Client: The target is a Bola-like protein from Dothideomycetes: MVPRVQRCYATEEQTPVEPPDYLDERELKVFETIKRELHPLKLDVQDISGGCGSMYAIDVVSERFKGLPVIKQHRLVNKILGDQMKDWHGVQLKTKAP

The starting nanobody, numbered sequentially along its chain, is: EVQLVESGGGLVQAGGSLGLSCSASGLTSSVLYKGWYRQAPGKQREFVARIYSGGSTNYADTVKGRFTISRDNAKNTVYLQMNSLKPEDTAVYYCSSRYESPSLYWGQGTLVTVSS

A model of the two together, with the target as the first chain:
């Protein structure tokens, strides 16, 4: 019995998120930056620029967002991504406190 | 439901070439990308190559210049041409497809063994 199969049927609990094995190398770099800085409960990263690495959709749930309005949650993510974003054409952010 | 079936795996000598194909059946929505991943014994599955719906491609650094991903949309088939194979390329190769209704599908895998 492989424990990973049951992840499809169970709520993400207190386990640190691990990068999915379907990320490309650029997506993985973004994922690990956010993982390190926000310690998220849920994190998804997807290149939405058709493979150019210049636009990403990011869905993140973190305790660091508690008490922050959405605009401040987004500012925190933008600060964390910093230099990685300098050549990006955009980012779509979905942020949530647990 | 989408089903993916890989073929073309086998045994090949180092320096040789091998072509993989992946046929898809079923439809759910517009495809975002198709890709190849591989898993060597005792390791996590890793990215190899993607081809996006617009035709652009992306490769892992370890395979750039040696592997080529391509597709035939009329046949719902994606290909991986692997040249200059090394023993380190030995793995089960999986194809995958990502669709707009964020469904990710995997094939069963095809074994590629590169002997030294």
């Amino acid at each position: 019995m492989v424990p990973r199969v049951q992840r499809c049927y169970a709520t993400e609990e207190q386990t640190p998120v691990e990068p999915p094995d379907y990320l490309d190398e650029r997506e993985l770099k973004v994922f690990e930056t956010i993982k390190r800085e926000l310690h998220p409960l849920k994190l998804d990263v997807q290149d939405i620029s058709g493979g150019c690495g210049s636009m990403y959709a990011i869905d993140v749930v973190s305790e660091r967002f508690k008490g922050l309005p959405v605009i401040k949650q987004h500012r925190l993510v933008n600060k964390i991504l910093g230099d990685q974003m300098k050549d990006w054409h955009g980012v779509q952010l979905k942020t949530k406190a647990p | 439901e989408v089903q993916l079936v890989e073929s073309g795996g086998g045994l090949v000598q180092a320096g040789g070439s091998l072509g993989l194909s992946c046929s898809a059946s079923g439809l759910t929505s517009s495809v975002l990308y198709k890709g190849w991943y591989r898993q060597a014994p005792g390791k996590q599955r890793e990215f190899v190559a993607r081809i996006y719906s617009g035709g652009s491609t992306n490769y892992a650094d370890t395979v750039k210049g040696r592997f080529t991903i391509s597709r035939d949309n009329a046949k719902n088939t994606v290909y991986l041409q692997m040249n200059s194979l090394k023993p380190e390329d030995t793995a089960v190769y999986y194809c995958s497809s990502r669709y707009e209704s964020p469904s990710l599908y995997w094939g069963q895998g095809t074994l590629v063994t590169v002997s030294s």

Consultant: The structures are computed, so every effect on binding is a prediction rather than a measurement.

Client: The first candidate combines Y52R and R98S. In the binder, Y52 of CDR2 rests on target G50 and G51, and R98 of CDR3 hydrogen-bonds to target Q46. How would binding shift?

Consultant: It would likely weaken. No reliable pose emerges, and either change could be responsible. The starting design remains the reference.

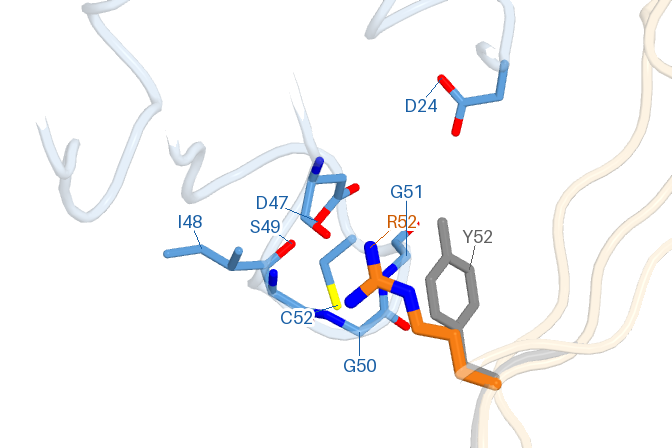
Y52R overlaid on the earlier pose near target D47, G50 and G51, with the old side chain gray, the new one orange and the target's residues blue. Only one of the repeated predictions is pictured each time, with dashes for its possible hydrogen bonds; the discussion ignores those that don't recur across predictions.

Client: Binder S56, in CDR2, hydrogen-bonds to the target's G50 backbone. Does S56D with Y52F make a better or worse binder?

Consultant: A worse one is predicted, with no dependable placement. Aspartate may be unwelcome near an acidic surface, but its effect is not isolated.

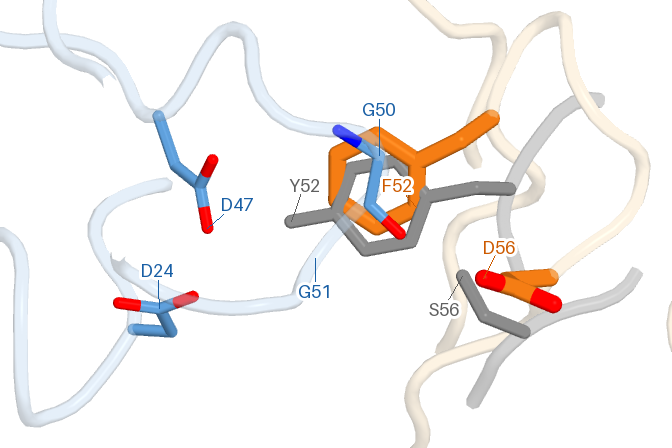
Y52F and S56D with target D24, D47, G50 and G51.

Client: Does R98Q alone, replacing the arginine that bonds to target Q46, bind less well than the reference?

Consultant: Yes, it is expected to, and its position is uncertain. Glutamine can still hydrogen-bond, so arginine's reach or positive charge probably matters.

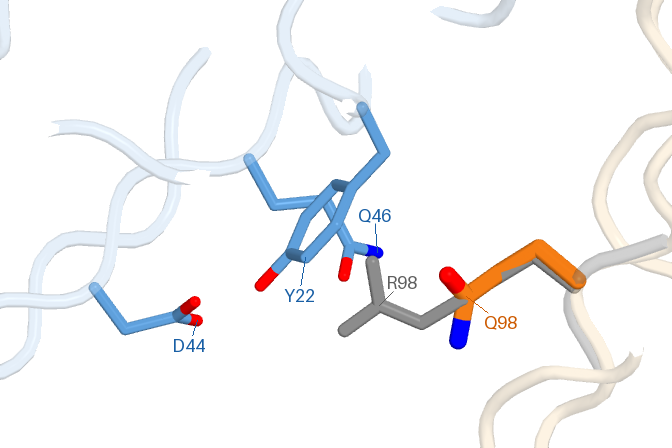
R98Q overlaid on the earlier pose near target Y22, D44 and Q46.

Client: Binder R50, in CDR2, bonds to the target's Y22 backbone, lies against D24, and forms salt bridges with D24 and E27. Where does R50V with Y52E stand?

Consultant: Behind the reference in the predictions, without a settled pose. Removing a positive charge and adding a negative one plausibly suits this acidic patch poorly.

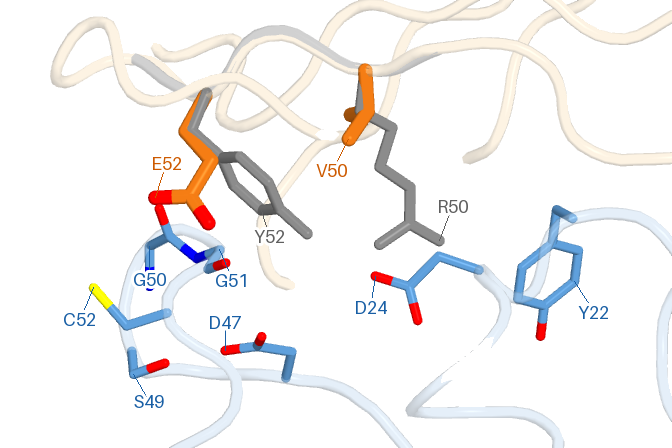
R50V and Y52E overlaid on the earlier pose near target Y22, D24, G50 and G51.

Client: Binder L32, in CDR1, only grazes target Q46. How would binding shift with L32G and Y52I?

Consultant: It would probably weaken, and no convincing complex forms. Losing the flat ring against the target's glycines may hurt, though L32G could also contribute.

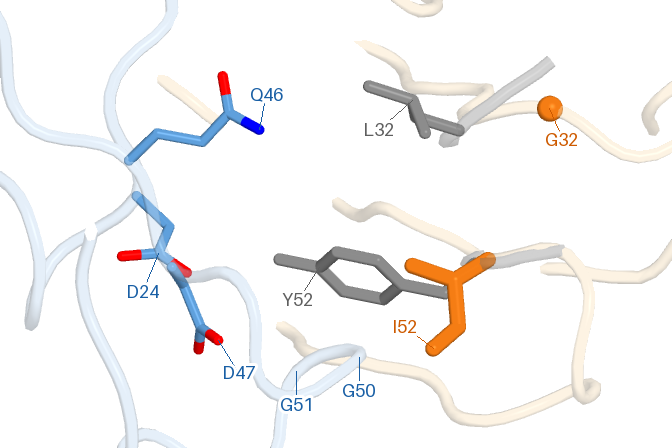
L32G and Y52I overlaid on the earlier pose near target Q46, G50 and G51.

Client: Binder Y33, also in CDR1, just brushes target Y22. Could you assess Y33R with Y52T?

Consultant: It models as a worse binder, with no trustworthy pose. Two aromatic rings go at once, so I cannot separate their effects.

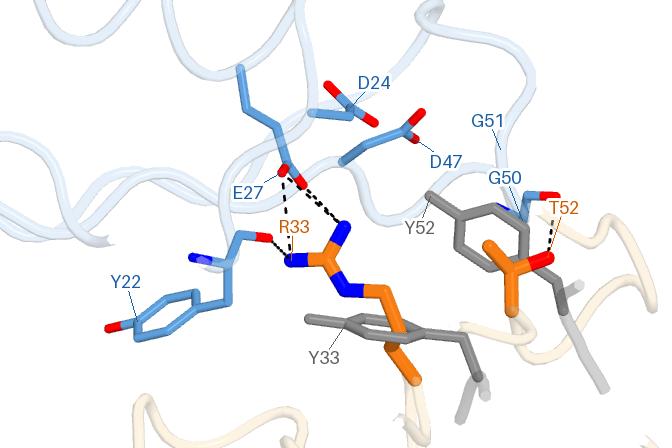
Y33R and Y52T with target Y22, E27, G50 and G51.

Client: Does R50F with S56N, altering the salt-bridging arginine and the serine bonded to target G50, bind less well?

Consultant: Yes, less well in the model, which cannot place it firmly. Phenylalanine cannot form salt bridges, a plausible cause, though S56N is untested alone.

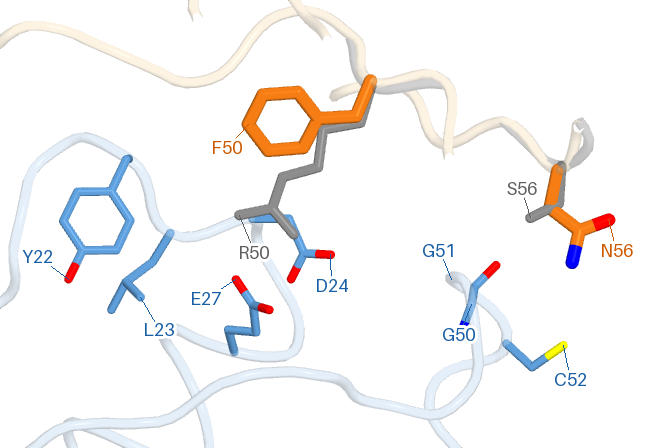
R50F and S56N overlaid on the earlier pose near target D24, E27 and G50.

Client: Where does Y52F alone stand, keeping a ring for target G50 and G51?

Consultant: Behind the reference, as predicted, and again without a reliable pose. Only the hydroxyl is removed, so it appears to matter, although the starting contacts do not show why.

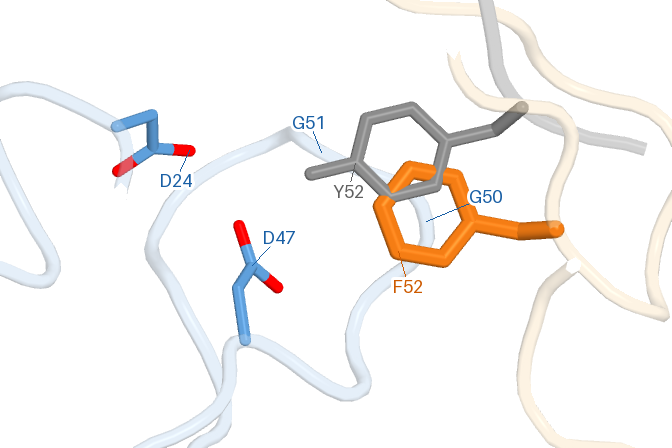
Y52F with target D24, D47, G50 and G51.

Client: How would binding shift with S56G, giving up the serine that bonds to the target's G50 backbone?

Consultant: It would probably strengthen, so S56G enters the reference. G56 hardly meets G50, and binder Y37 stops packing against target D21. These losses do not explain the gain; perhaps glycine lets CDR2 turn more comfortably.

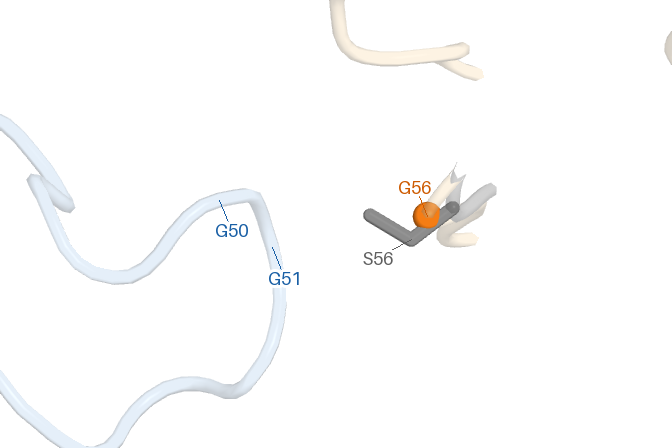
S56G with target G50 and G51.

Client: Binder N58, in CDR2, hydrogen-bonds to target D24, while L32 skims Q46. Do L32N and N58H make a better or worse binder?

Consultant: A better one is predicted, and both carry forward. N32 lies against target Q46 and hydrogen-bonds to it and to the D47 backbone. H58 rests on target D24 and R26 and bonds to E25.

Elsewhere, binder Y52 now packs against D47, and R98 against Q46 while forming a salt bridge with D44. Binder D61 loses its backbone bond to target E25, but also that close like charge. Better polar matching probably helps, though neither change can claim the credit alone.

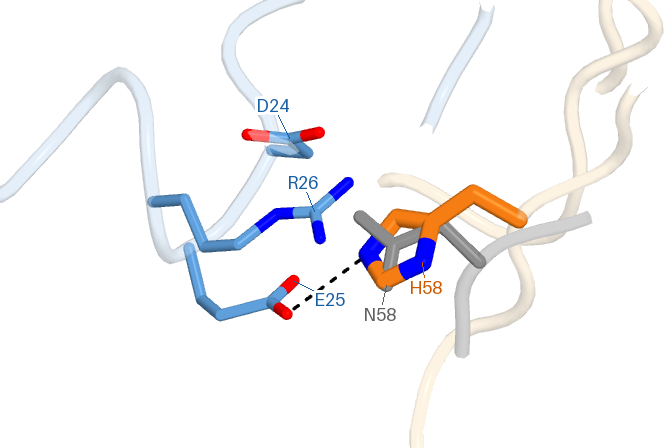
N58H with target D24, E25 and R26.

Client: Binder E100, in CDR3, makes only glancing contact with target Q46. Does E100W bind less well than the reference?

Consultant: No, it is predicted to bind better and becomes the reference. W100 settles against target I48. Covering that hydrophobic side chain likely helps, as may removing a negative charge facing an acidic target.

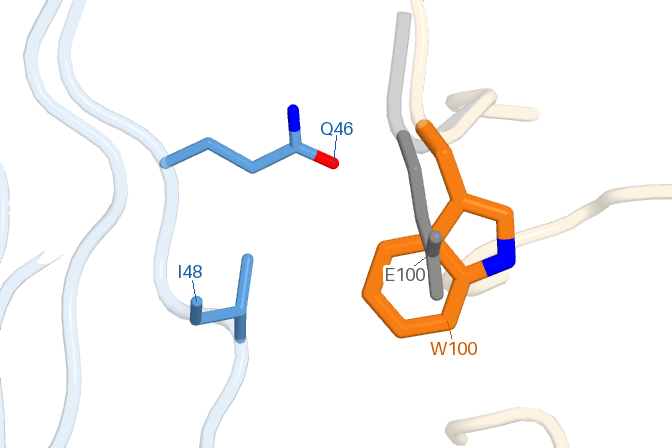
E100W with target Q46 and I48.

Client: Binder G56 sits at the edge of target G50, and Y99 in CDR3 bonds to Q46 through its own backbone. Where does G56T with Y99S stand?

Consultant: Far behind the reference in the predictions. T56 adds no real contact, S99 loses the bond, and binder Y52 leaves target D47, although R98 gains packing on Y22. Threonine may strain CDR2, or the lost tyrosine may have supported CDR3.

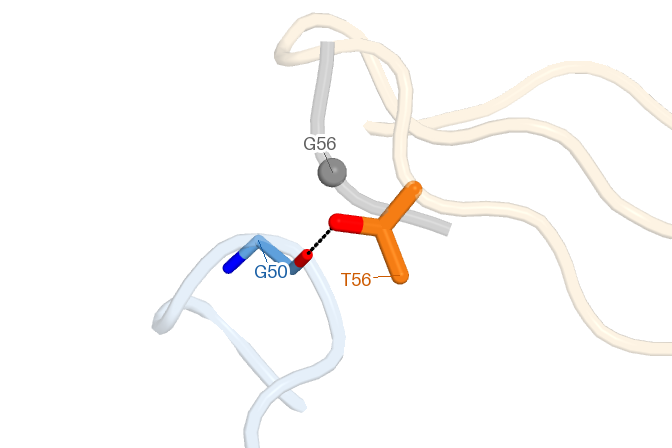
G56T with target G50.

Client: Binder Y33 now lightly touches both target Y22 and Q46. How would binding shift with Y33I?

Consultant: It would likely weaken greatly, with no dependable pose. Such faint contacts do not account for that. The tyrosine may brace neighboring binder side chains, which would also fit the earlier candidate carrying Y33R.

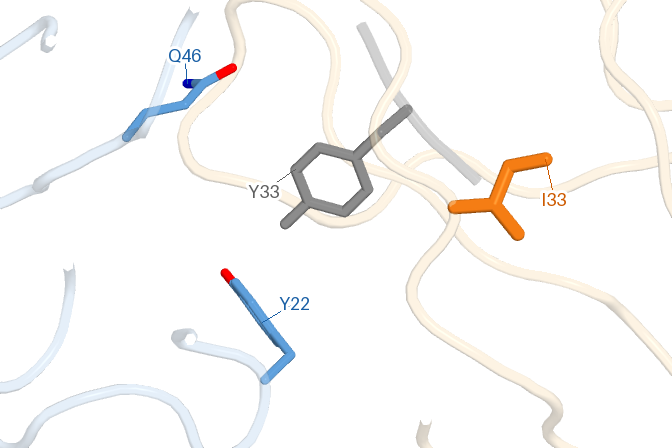
Y33I with target Y22 and Q46.

Client: Binder H58 contacts target D24, E25 and R26, and L104 in CDR3 leans on Y22. Could you assess H58Y with L104A?

Consultant: It models as a worse binder. Y58 keeps those contacts and adds packing on E25, while A104 still reaches Y22. Binder R98 and P102 gain packing on target Y22 and D44 respectively, but binder D61 is close to E25 again. That repulsion, or alanine's smaller surface, may outweigh the additions.

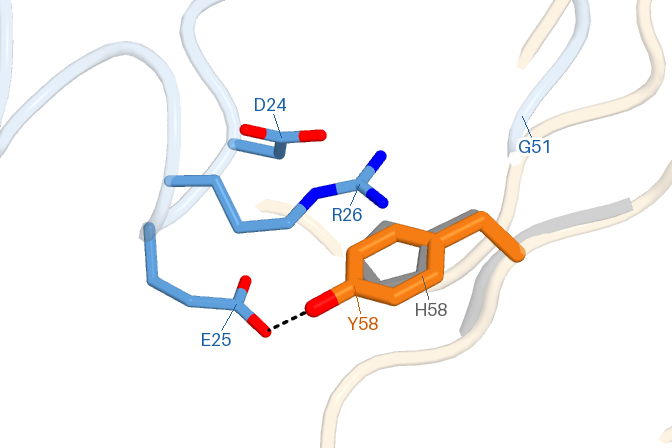
H58Y with target D24, E25 and R26.

Client: Does R50K, replacing the arginine that engages target Y22, D24 and E27, bind less well?

Consultant: Yes, far less well in the model. K50 keeps the Y22 backbone bond and the E27 salt bridge but loses D24, and the pose shifts. In the binder's framework, F47 picks up target D21 and Y22, while R45 loses D21 and Y37 loses its bond to Y22. Charge alone seems insufficient: arginine's broad tip probably spans D24 and E27 as lysine cannot.

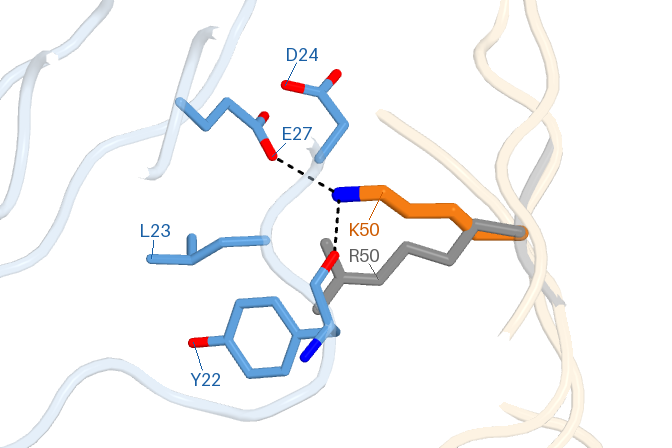
R50K near target Y22, D24 and E27, with the old binder overlaid on the new pose.

Client: Binder P102, in CDR3, has no lasting target contact, and L104 rests on target Y22. Where does P102N with L104V stand?

Consultant: Ahead of the reference in the predictions, so both are kept. N102 lies against target D44 and hydrogen-bonds to Q46, while V104 still covers Y22. Binder R98 trades its D44 salt bridge for one with E27 and packs on Y22. Binder H58 gains packing on E25, and Y99 loses its backbone bond to Q46. The new polar contact and rearranged arginine may explain the gain, but neither change is isolated.

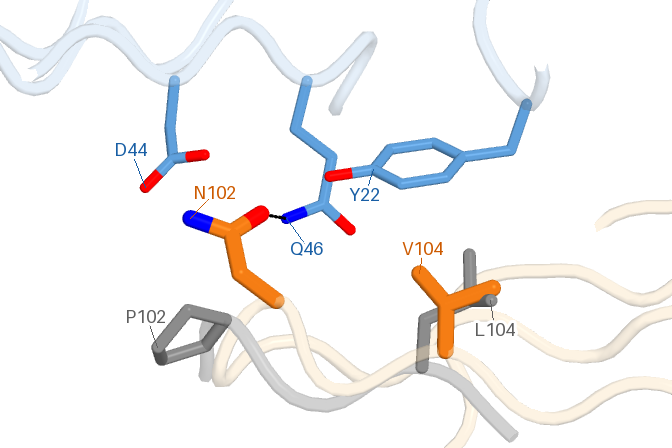
P102N and L104V with target Y22, D44 and Q46.

Client: Which design is best overall?

Consultant: That last candidate, carrying L32N, S56G, N58H, E100W, P102N and L104V. It is predicted to bind far better than the start, with a confidently modeled interface. Its sequence is: EVQLVESGGGLVQAGGSLGLSCSASGLTSSVNYKGWYRQAPGKQREFVARIYSGGGTHYADTVKGRFTISRDNAKNTVYLQMNSLKPEDTAVYYCSSRYWSNSVYWGQGTLVTVSS

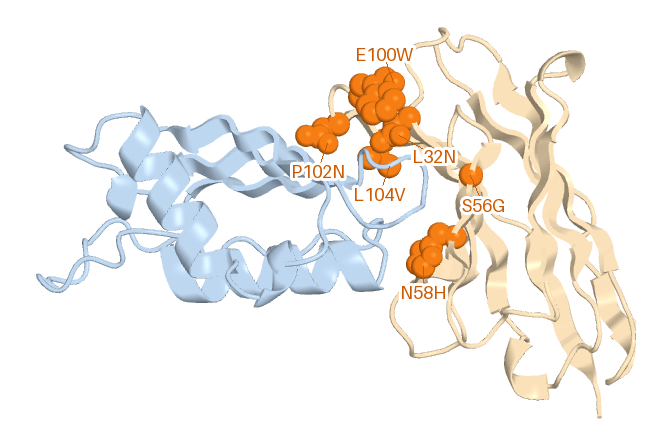
The final complex, with the target pale blue, the binder pale orange and side chains that differ from the start as orange spheres.

Client: What does this target want from a binder?

Consultant: The predictions favor arginines at binder positions 50 and 98 facing the acidic patch around target D24 and E27. Tyrosine suits 52, covering target G50 and G51 and finally bonding to D47, and Y33 matters despite its faint contacts. Glycine is favored at 56, and tryptophan at 100 against target I48.

With evidence only from paired changes, they also favor asparagines at 32 and 102 bonding to target Q46, histidine at 58 along target D24 to R26, and valine at 104. That valine joins binder Y37 and W106 around target Y22. Binder R45 pairs with target D21 and F47 rests on D24, though these framework residues are never varied.

The predictions argue against even the conservative R50K, Y52F and R98Q, and against Y33I. More tentatively, they discourage acidic side chains near the target's own, and the combination of a branched residue at 56 with a small one at 99.